# A helical minibinder on the face of an HPt domain

The surface covered by the binder was a helical face of an HPt domain-containing protein from Oceanospirillaceae. It comprised a patch of leucines and isoleucines, a stretch rich in serine, and an edge bearing charged side chains. All structures and binding effects described here were computed, and none was measured.

Target sequence: MSKLHNPSVVDNLKQLIGEEKFSIILSSSRASLEGILSELKTAYTSADHETMRRAAHSIKSSVGNYGADPVSQKAEELEHKYKAQDIANAATEIEELSQLVQALLVELEEYL

Starting binder, 86 residues: SSEEEEKLRKKLRDFRKALEALFELARFFRRERRRRRASDEGPSREQREAERRLLKFILNQAENLKFQRDSIARALRRIEEEEEEE

The predicted pose of the binder on its target:
Amino acid sequence: MSKLHNPSVVDNLKQLIGEEKFSIILSSSRASLEGILSELKTAYTSADHETMRRAAHSIKSSVGNYGADPVSQKAEELEHKYKAQDIANAATEIEELSQLVQALLVELEEYL
Amino acid sequence: SSEEEEKLRKKLRDFRKALEALFELARFFRRERRRRRASDEGPSREQREAERRLLKFILNQAENLKFQRDSIARALRRIEEEEEEE
């Protein structure tokens, strides 16, 4: 089974800061990512393209810290689309991104 | 509504708690960095790079959480203002 995160990146991070501090970082990531996804959905309903672009960028940056290339690449694609105001498929795209983020968080919680 | 307001207040508490945890981690990281640099060996290049990545991680997370906190606080303020105008 392929992983959404990069095990080498996450193992190195956990080794550097220890399990307790890793738990703190992961908890902050969950709170942040869930909040950004909520803001992304709200921005879509009001056609706020700049907020959609910024939210996608923030997701890319946050998941990139775990070497999560599949998730960060998807977030980057959406960042570029929303910068160009291409939101025709955004409802589906945001749901797909949300599912990837949740799956990533589940993977990361196994390191606790 | 009262239910909607309560959900927003819970989210605000959660974001505030997460921010406090990040600040505590930043203080821990700063103390550990000082300790390593005071040691006879000092940090290696790899250690300095890892410290830089971790600091950038913490700052990025803090900025995201601050933005979400402020957004929720604005939503709560609007609800409170609407209730006062009744």

The binder laid two helices across this face. The first presented F15, L22, L25 and F28, and the second L54, F57, N60, Q61, N64, L65, F67 and Q68. Each variant was compared with its parent, the best design up to that point.

## The aromatic side chains and the second helix

F28Q, in the binder's first helix, left the modelled interaction essentially unchanged. The phenylalanine had rested against target K21, which the glutamine only grazed. That contact apparently contributed little here, and the starting design remained the parent.

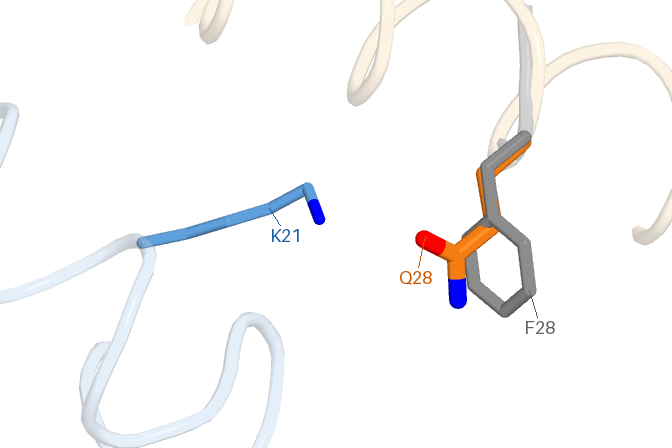
F28Q near target K21, with the old binder overlaid on the new pose and, as in all close-ups, the old side chain gray, the new one orange and target residues blue. In every panel, a dashed line is a polar contact in that particular model; the description keeps to bonds found in a majority of the models.

With F57D, the modelled interaction became weaker. The ring of F57 had lain against target I25, N65 and Y66, whereas the aspartate variant could not be placed with confidence. A short carboxylate was probably a poor substitute beside an aliphatic side chain and a tyrosine ring.

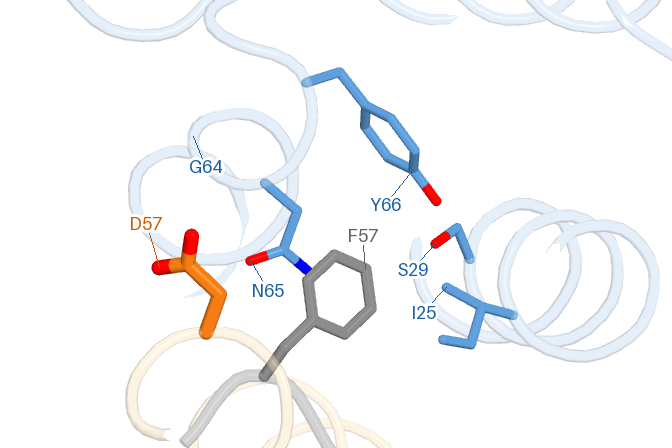
F57D with target I25, S29, N65 and Y66.

F57K also weakened the modelled interaction and left the pose uncertain. Lysine offered greater length and the opposite charge, so the two results together suggested that this site preferred an uncharged, nonpolar surface.

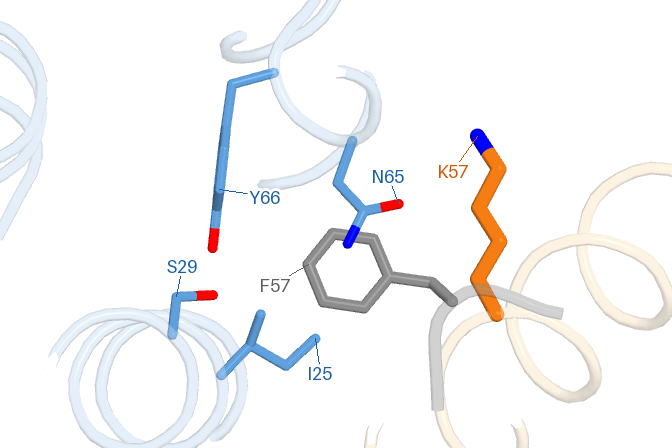
F57K with target I25, S29, N65 and Y66.

Farther along the second helix, Q68D made the modelled interface deteriorate. The glutamine had lain over target G35, and no reliable pose emerged without it. Aspartate has a shorter reach and cannot donate a hydrogen bond from its charged side chain, either of which may have mattered.

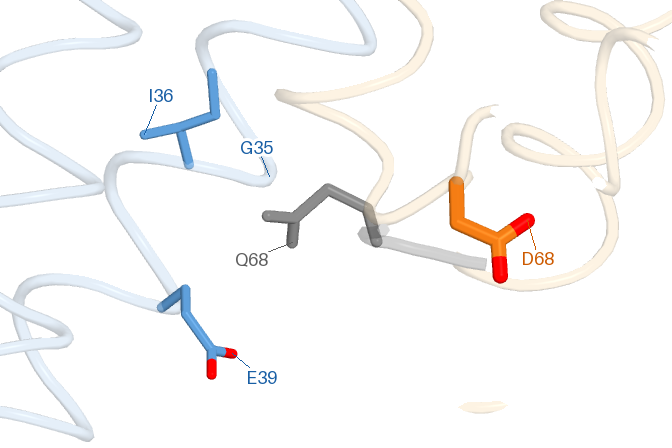
Q68D overlaid on the parent's pose, near target G35, I36 and E39.

## The serine stretch and the flanks

A18F, in the first helix, made no appreciable difference to the modelled interaction. Like the alanine, the new ring hardly reached target S28, but the pose shifted. Binder F28 gained target L16 and I17, and binder N60 formed a hydrogen bond to target N65. Meanwhile binder F15 left target A31, and binder Q61 lost its hydrogen bonds to target S29 and S62. Gains and losses seemed to cancel, and the replacement was not kept.

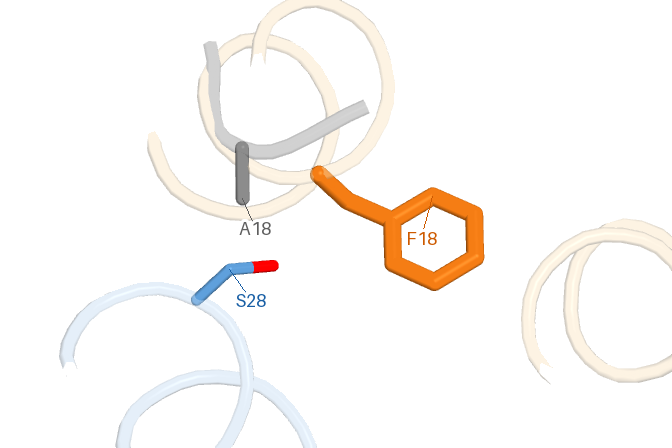
A18F beside target S28, with the old binder overlaid on the new pose.

The modelled interface held steady with L54A. The leucine had contacted target I17, while alanine merely brushed target L13 and L16. The larger side chain was evidently dispensable in this parent, though removing it brought no benefit and leucine stayed.

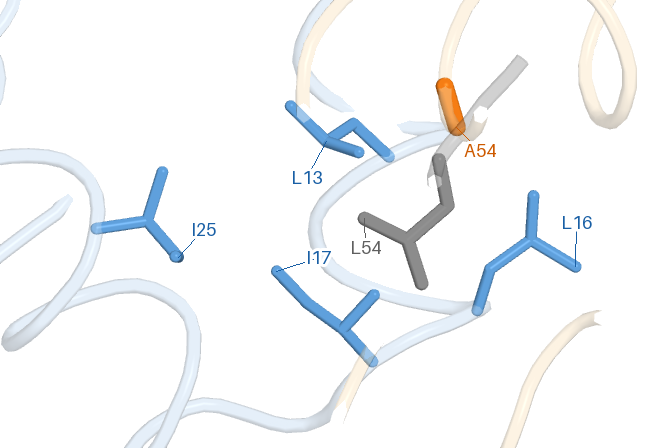
L54A with target L13, L16, I17 and I25.

S71A was likewise neutral for the modelled interaction and was set aside. Neither serine nor alanine, late in the second helix, made a lasting contact with the target.

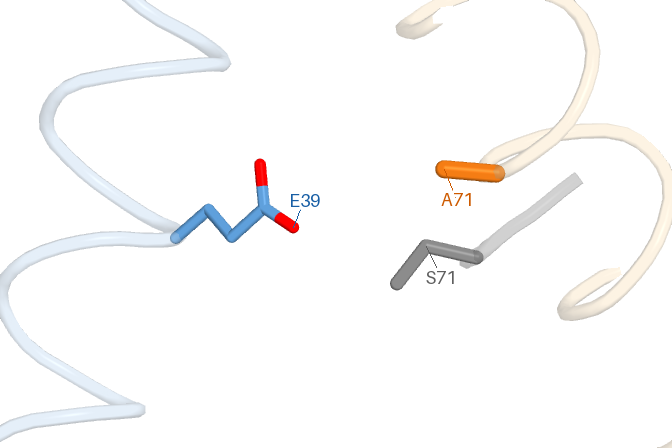
S71A and target E39.

With A18H, the modelled interaction became much stronger. The histidine itself only skimmed target S28 and S32. Elsewhere, binder K11 formed a salt bridge with target E39 and binder K17 hydrogen-bonded to target S27, while the F15 contact and both Q61 hydrogen bonds were lost. A polar imidazole may have suited the serines better than alanine or phenylalanine did, although its slight contacts did not explain so large a gain. This variant became the parent.

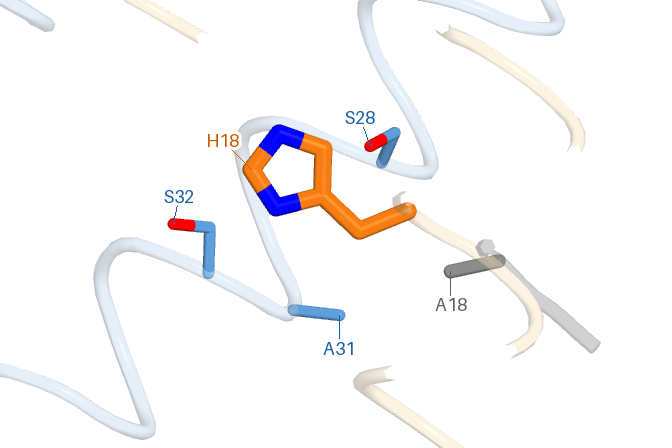
A18H with target S28, A31 and S32.

## The two ends of the interface

F28W weakened the modelled interaction. In the new parent, F28 touched target L16, I17 and K21. Tryptophan kept only the last two, and binder N64 gained a hydrogen bond to target S62. The larger indole may have fitted less comfortably, but the contacts gave no firm explanation.

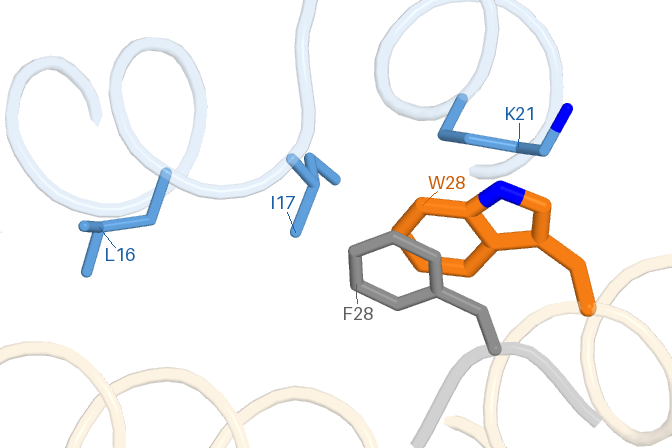
F28W with target L16, I17 and K21.

When F28W was combined with F67N and Q68F, the modelled interface deteriorated sharply. W28 retained all three neighbors this time, and F68 settled against target S32. At position 67, however, a ring spanning target I36, E39, T51, R54 and A55 gave way to an amide with a hydrogen bond to target S58. The links made by binder K11 and K17 also vanished. This variant alone could not apportion the damage.

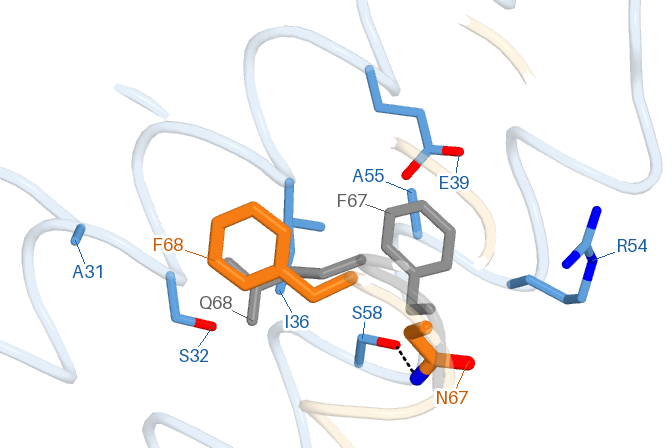
F67N and Q68F with target S32, I36, E39, R54 and S58.

F67N by itself made the modelled interaction far weaker, with no dependable pose. Losing this ring was therefore enough for a large setback. Phenylalanine had probably covered the nonpolar parts of its target neighbors, including the stems of E39 and R54, in a way that a small amide could not.

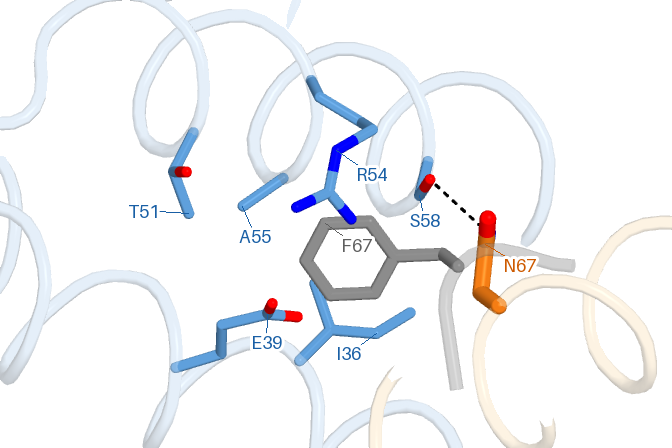
F67N with target I36, E39, T51, R54 and A55.

## The center and the aliphatic patch

The modelled interface deteriorated severely with N60E. The asparagine, in the second helix, had touched target S61 and hydrogen-bonded to target N65, and the glutamate variant had no well-defined pose. A longer, charged side chain may have been hard to accommodate in this parent's arrangement.

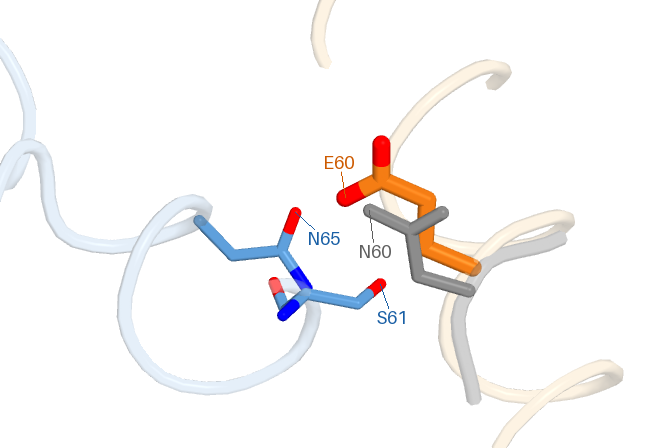
N60E with target S61 and N65.

K17E, F28W and S44T together gave a weaker modelled interaction. E17 lost the lysine's hydrogen bond to target S27, W28 kept the phenylalanine's neighbors, and loop position 44 stayed clear of the target. Binder F57 also parted from target Y66, and binder N64 exchanged target S58 for S62 as its hydrogen-bond partner. Since F28W had been unfavorable alone, the effects of the other two remained unresolved.

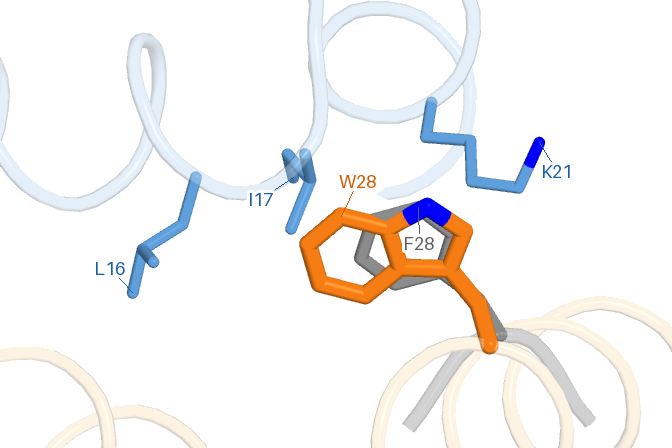
F28W, from the three-replacement variant, with target L16, I17 and K21.

The combination of L25V, E41P and N60E improved the modelled interface greatly. The pose shifted, and where binder L25 had contacted only target I25, the shorter valine nestled among target I17, K21, I24 and I25. E60 hydrogen-bonded to target S61, while P41, in the loop, made no steady target contact. Binder H18 now lay against target S27, S28 and A31, and the K11 and K17 links were gone.

Valine may have let the first helix seat more snugly, but no single replacement could be credited. N60E, so costly alone, had been accommodated in a different setting. All three replacements passed into the new parent.

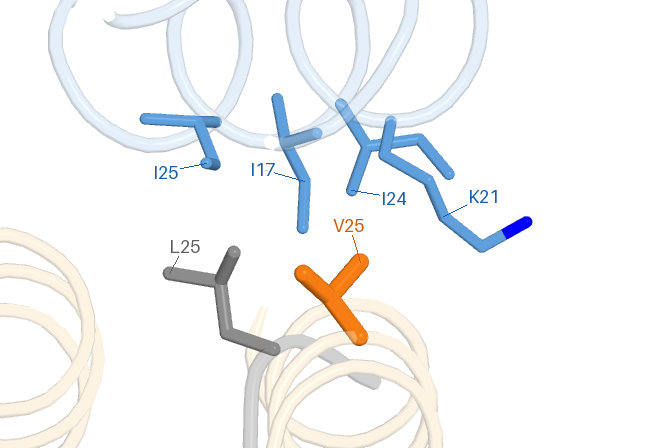
L25V with target I17, K21, I24 and I25.

H18Y, Q47V and L54G together left the modelled interaction much weaker and the pose unresolved. In the parent, H18 had fitted along the serine stretch, Q47 had grazed target L16, and L54 had covered target L13, L16 and I17. Tyrosine added bulk, and glycine removed a side chain while probably loosening the helix, but their effects could not be separated.

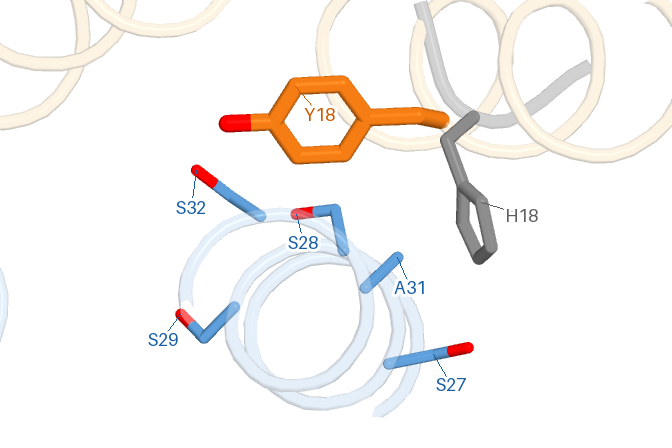
H18Y overlaid on the parent's pose, with target S27, S28, A31 and S32.

A large deterioration of the modelled interface also followed A21F, L54H and F57Y. Binder F21 reached target K21, I24 and I25, where alanine had only brushed I24. In the shifted pose, H54 left the aliphatic patch and barely met target V9 and N65. Y57 lay against target S61 and G64, abandoning the phenylalanine's partners L13, I25, N65 and Y66. Added bulk and polarity may jointly have displaced the binder from the patch.

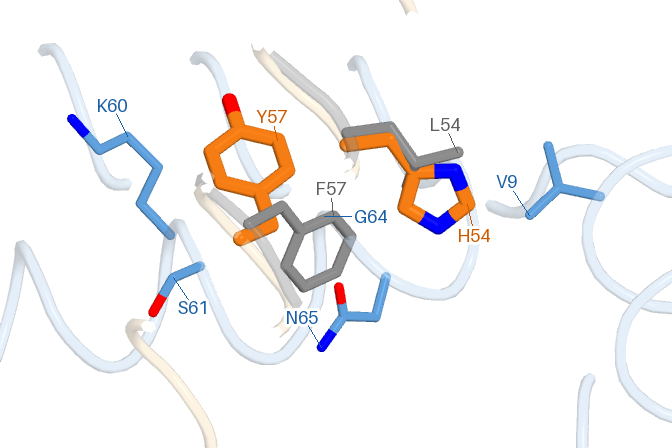
F57Y and L54H with target V9, S61, G64 and N65, the old binder overlaid on the new pose.

## The second helix over the serines

Q68F made the modelled interaction markedly weaker. In this parent, the glutamine hydrogen-bonded to the backbone of target S32. Phenylalanine touched target S32 and G35 but could not supply that bond. The pose shifted, and binder H18 lost its three target neighbors. New salt bridges, from binder K11 to target E39 and binder E24 to target K21, apparently did not compensate.

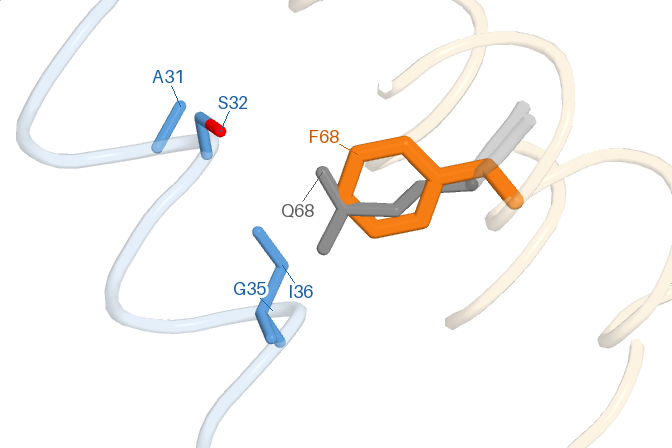
Q68F with target A31, S32, G35 and I36.

The modelled interaction grew stronger with Q61L. The glutamine had contacted target S28 and S29 and hydrogen-bonded to the latter. Leucine gave up the bond, kept both neighbors and reached target I25, plausibly extending the nonpolar contact area. Binder H18 also gained a hydrogen bond to target S28, and binder R36 one to the backbone of target L16. The replacement was carried forward.

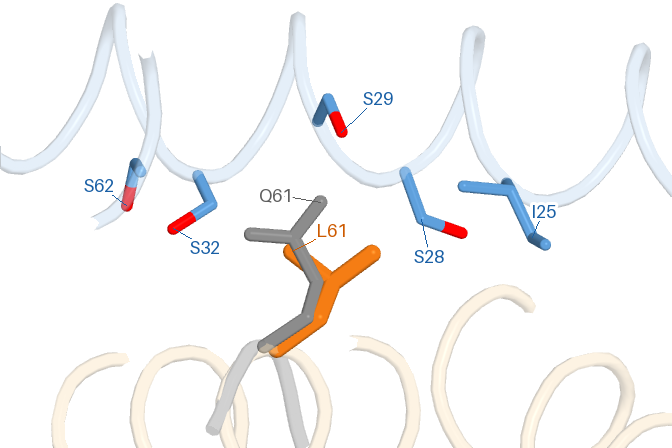
Q61L with target I25, S28, S29 and S32.

With F28W, Q68F and S71F together, the modelled interface deteriorated drastically, and no trustworthy pose was found. The variant enlarged the ring beside target I17 and K21, removed the hydrogen-bond donor facing target S32, and added bulk at a position with no steady contact. The first two replacements had each been unfavorable in earlier parents, leaving the role of S71F unknown.

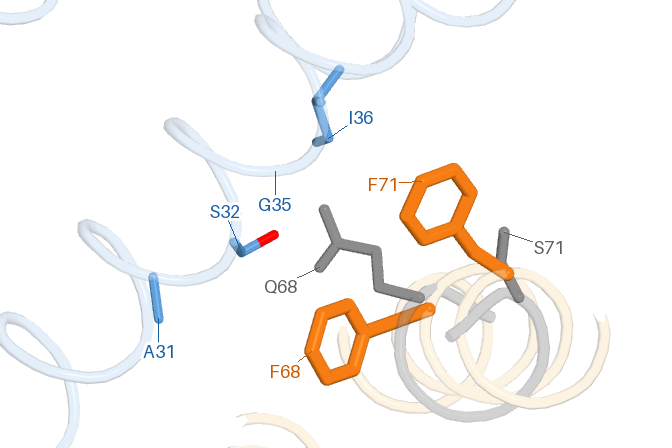
Q68F and S71F overlaid on the parent's pose, with target A31, S32, G35 and I36.

## The interface as a whole

The best design carried A18H, L25V, E41P, N60E and Q61L. Its interface was confidently modelled, and its predicted interaction was far stronger than that of the starting binder.

Final binder: SSEEEEKLRKKLRDFRKHLEALFEVARFFRRERRRRRASDPGPSREQREAERRLLKFILELAENLKFQRDSIARALRRIEEEEEEE

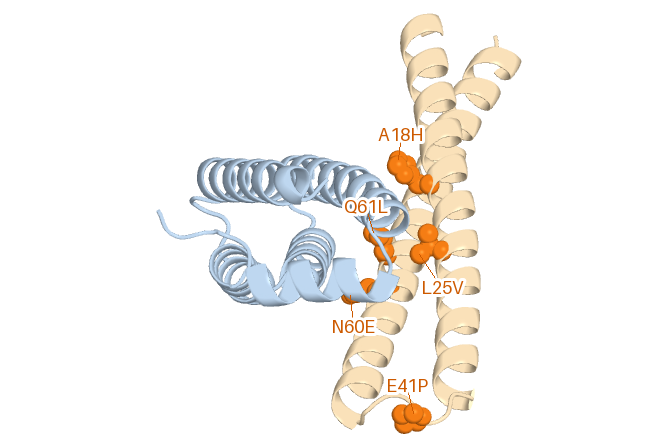
The final complex, with the target pale blue, the binder pale orange and the side chains that differ from the start as orange spheres.

The predictions favored nonpolar cover for target I17, I25 and their neighbors, supplied by binder V25, L54, F57 and L61. They favored phenylalanine at binder position 67, against target R54, and phenylalanine over tryptophan at position 28, although glutamine there and alanine at 54 had been tolerated in the starting design. Along the serines they preferred side chains able to hydrogen-bond: binder H18 at target S28, and binder Q68 at the backbone of target S32. Binder E60 met target S61, but was favored only in company with V25 and P41.

The predictions argued against a charge at binder position 57, a small amide at 67, and aspartate or phenylalanine at 68. Salt bridges at the edge appeared to matter less than a close fit over the aliphatic patch and the serines beside it.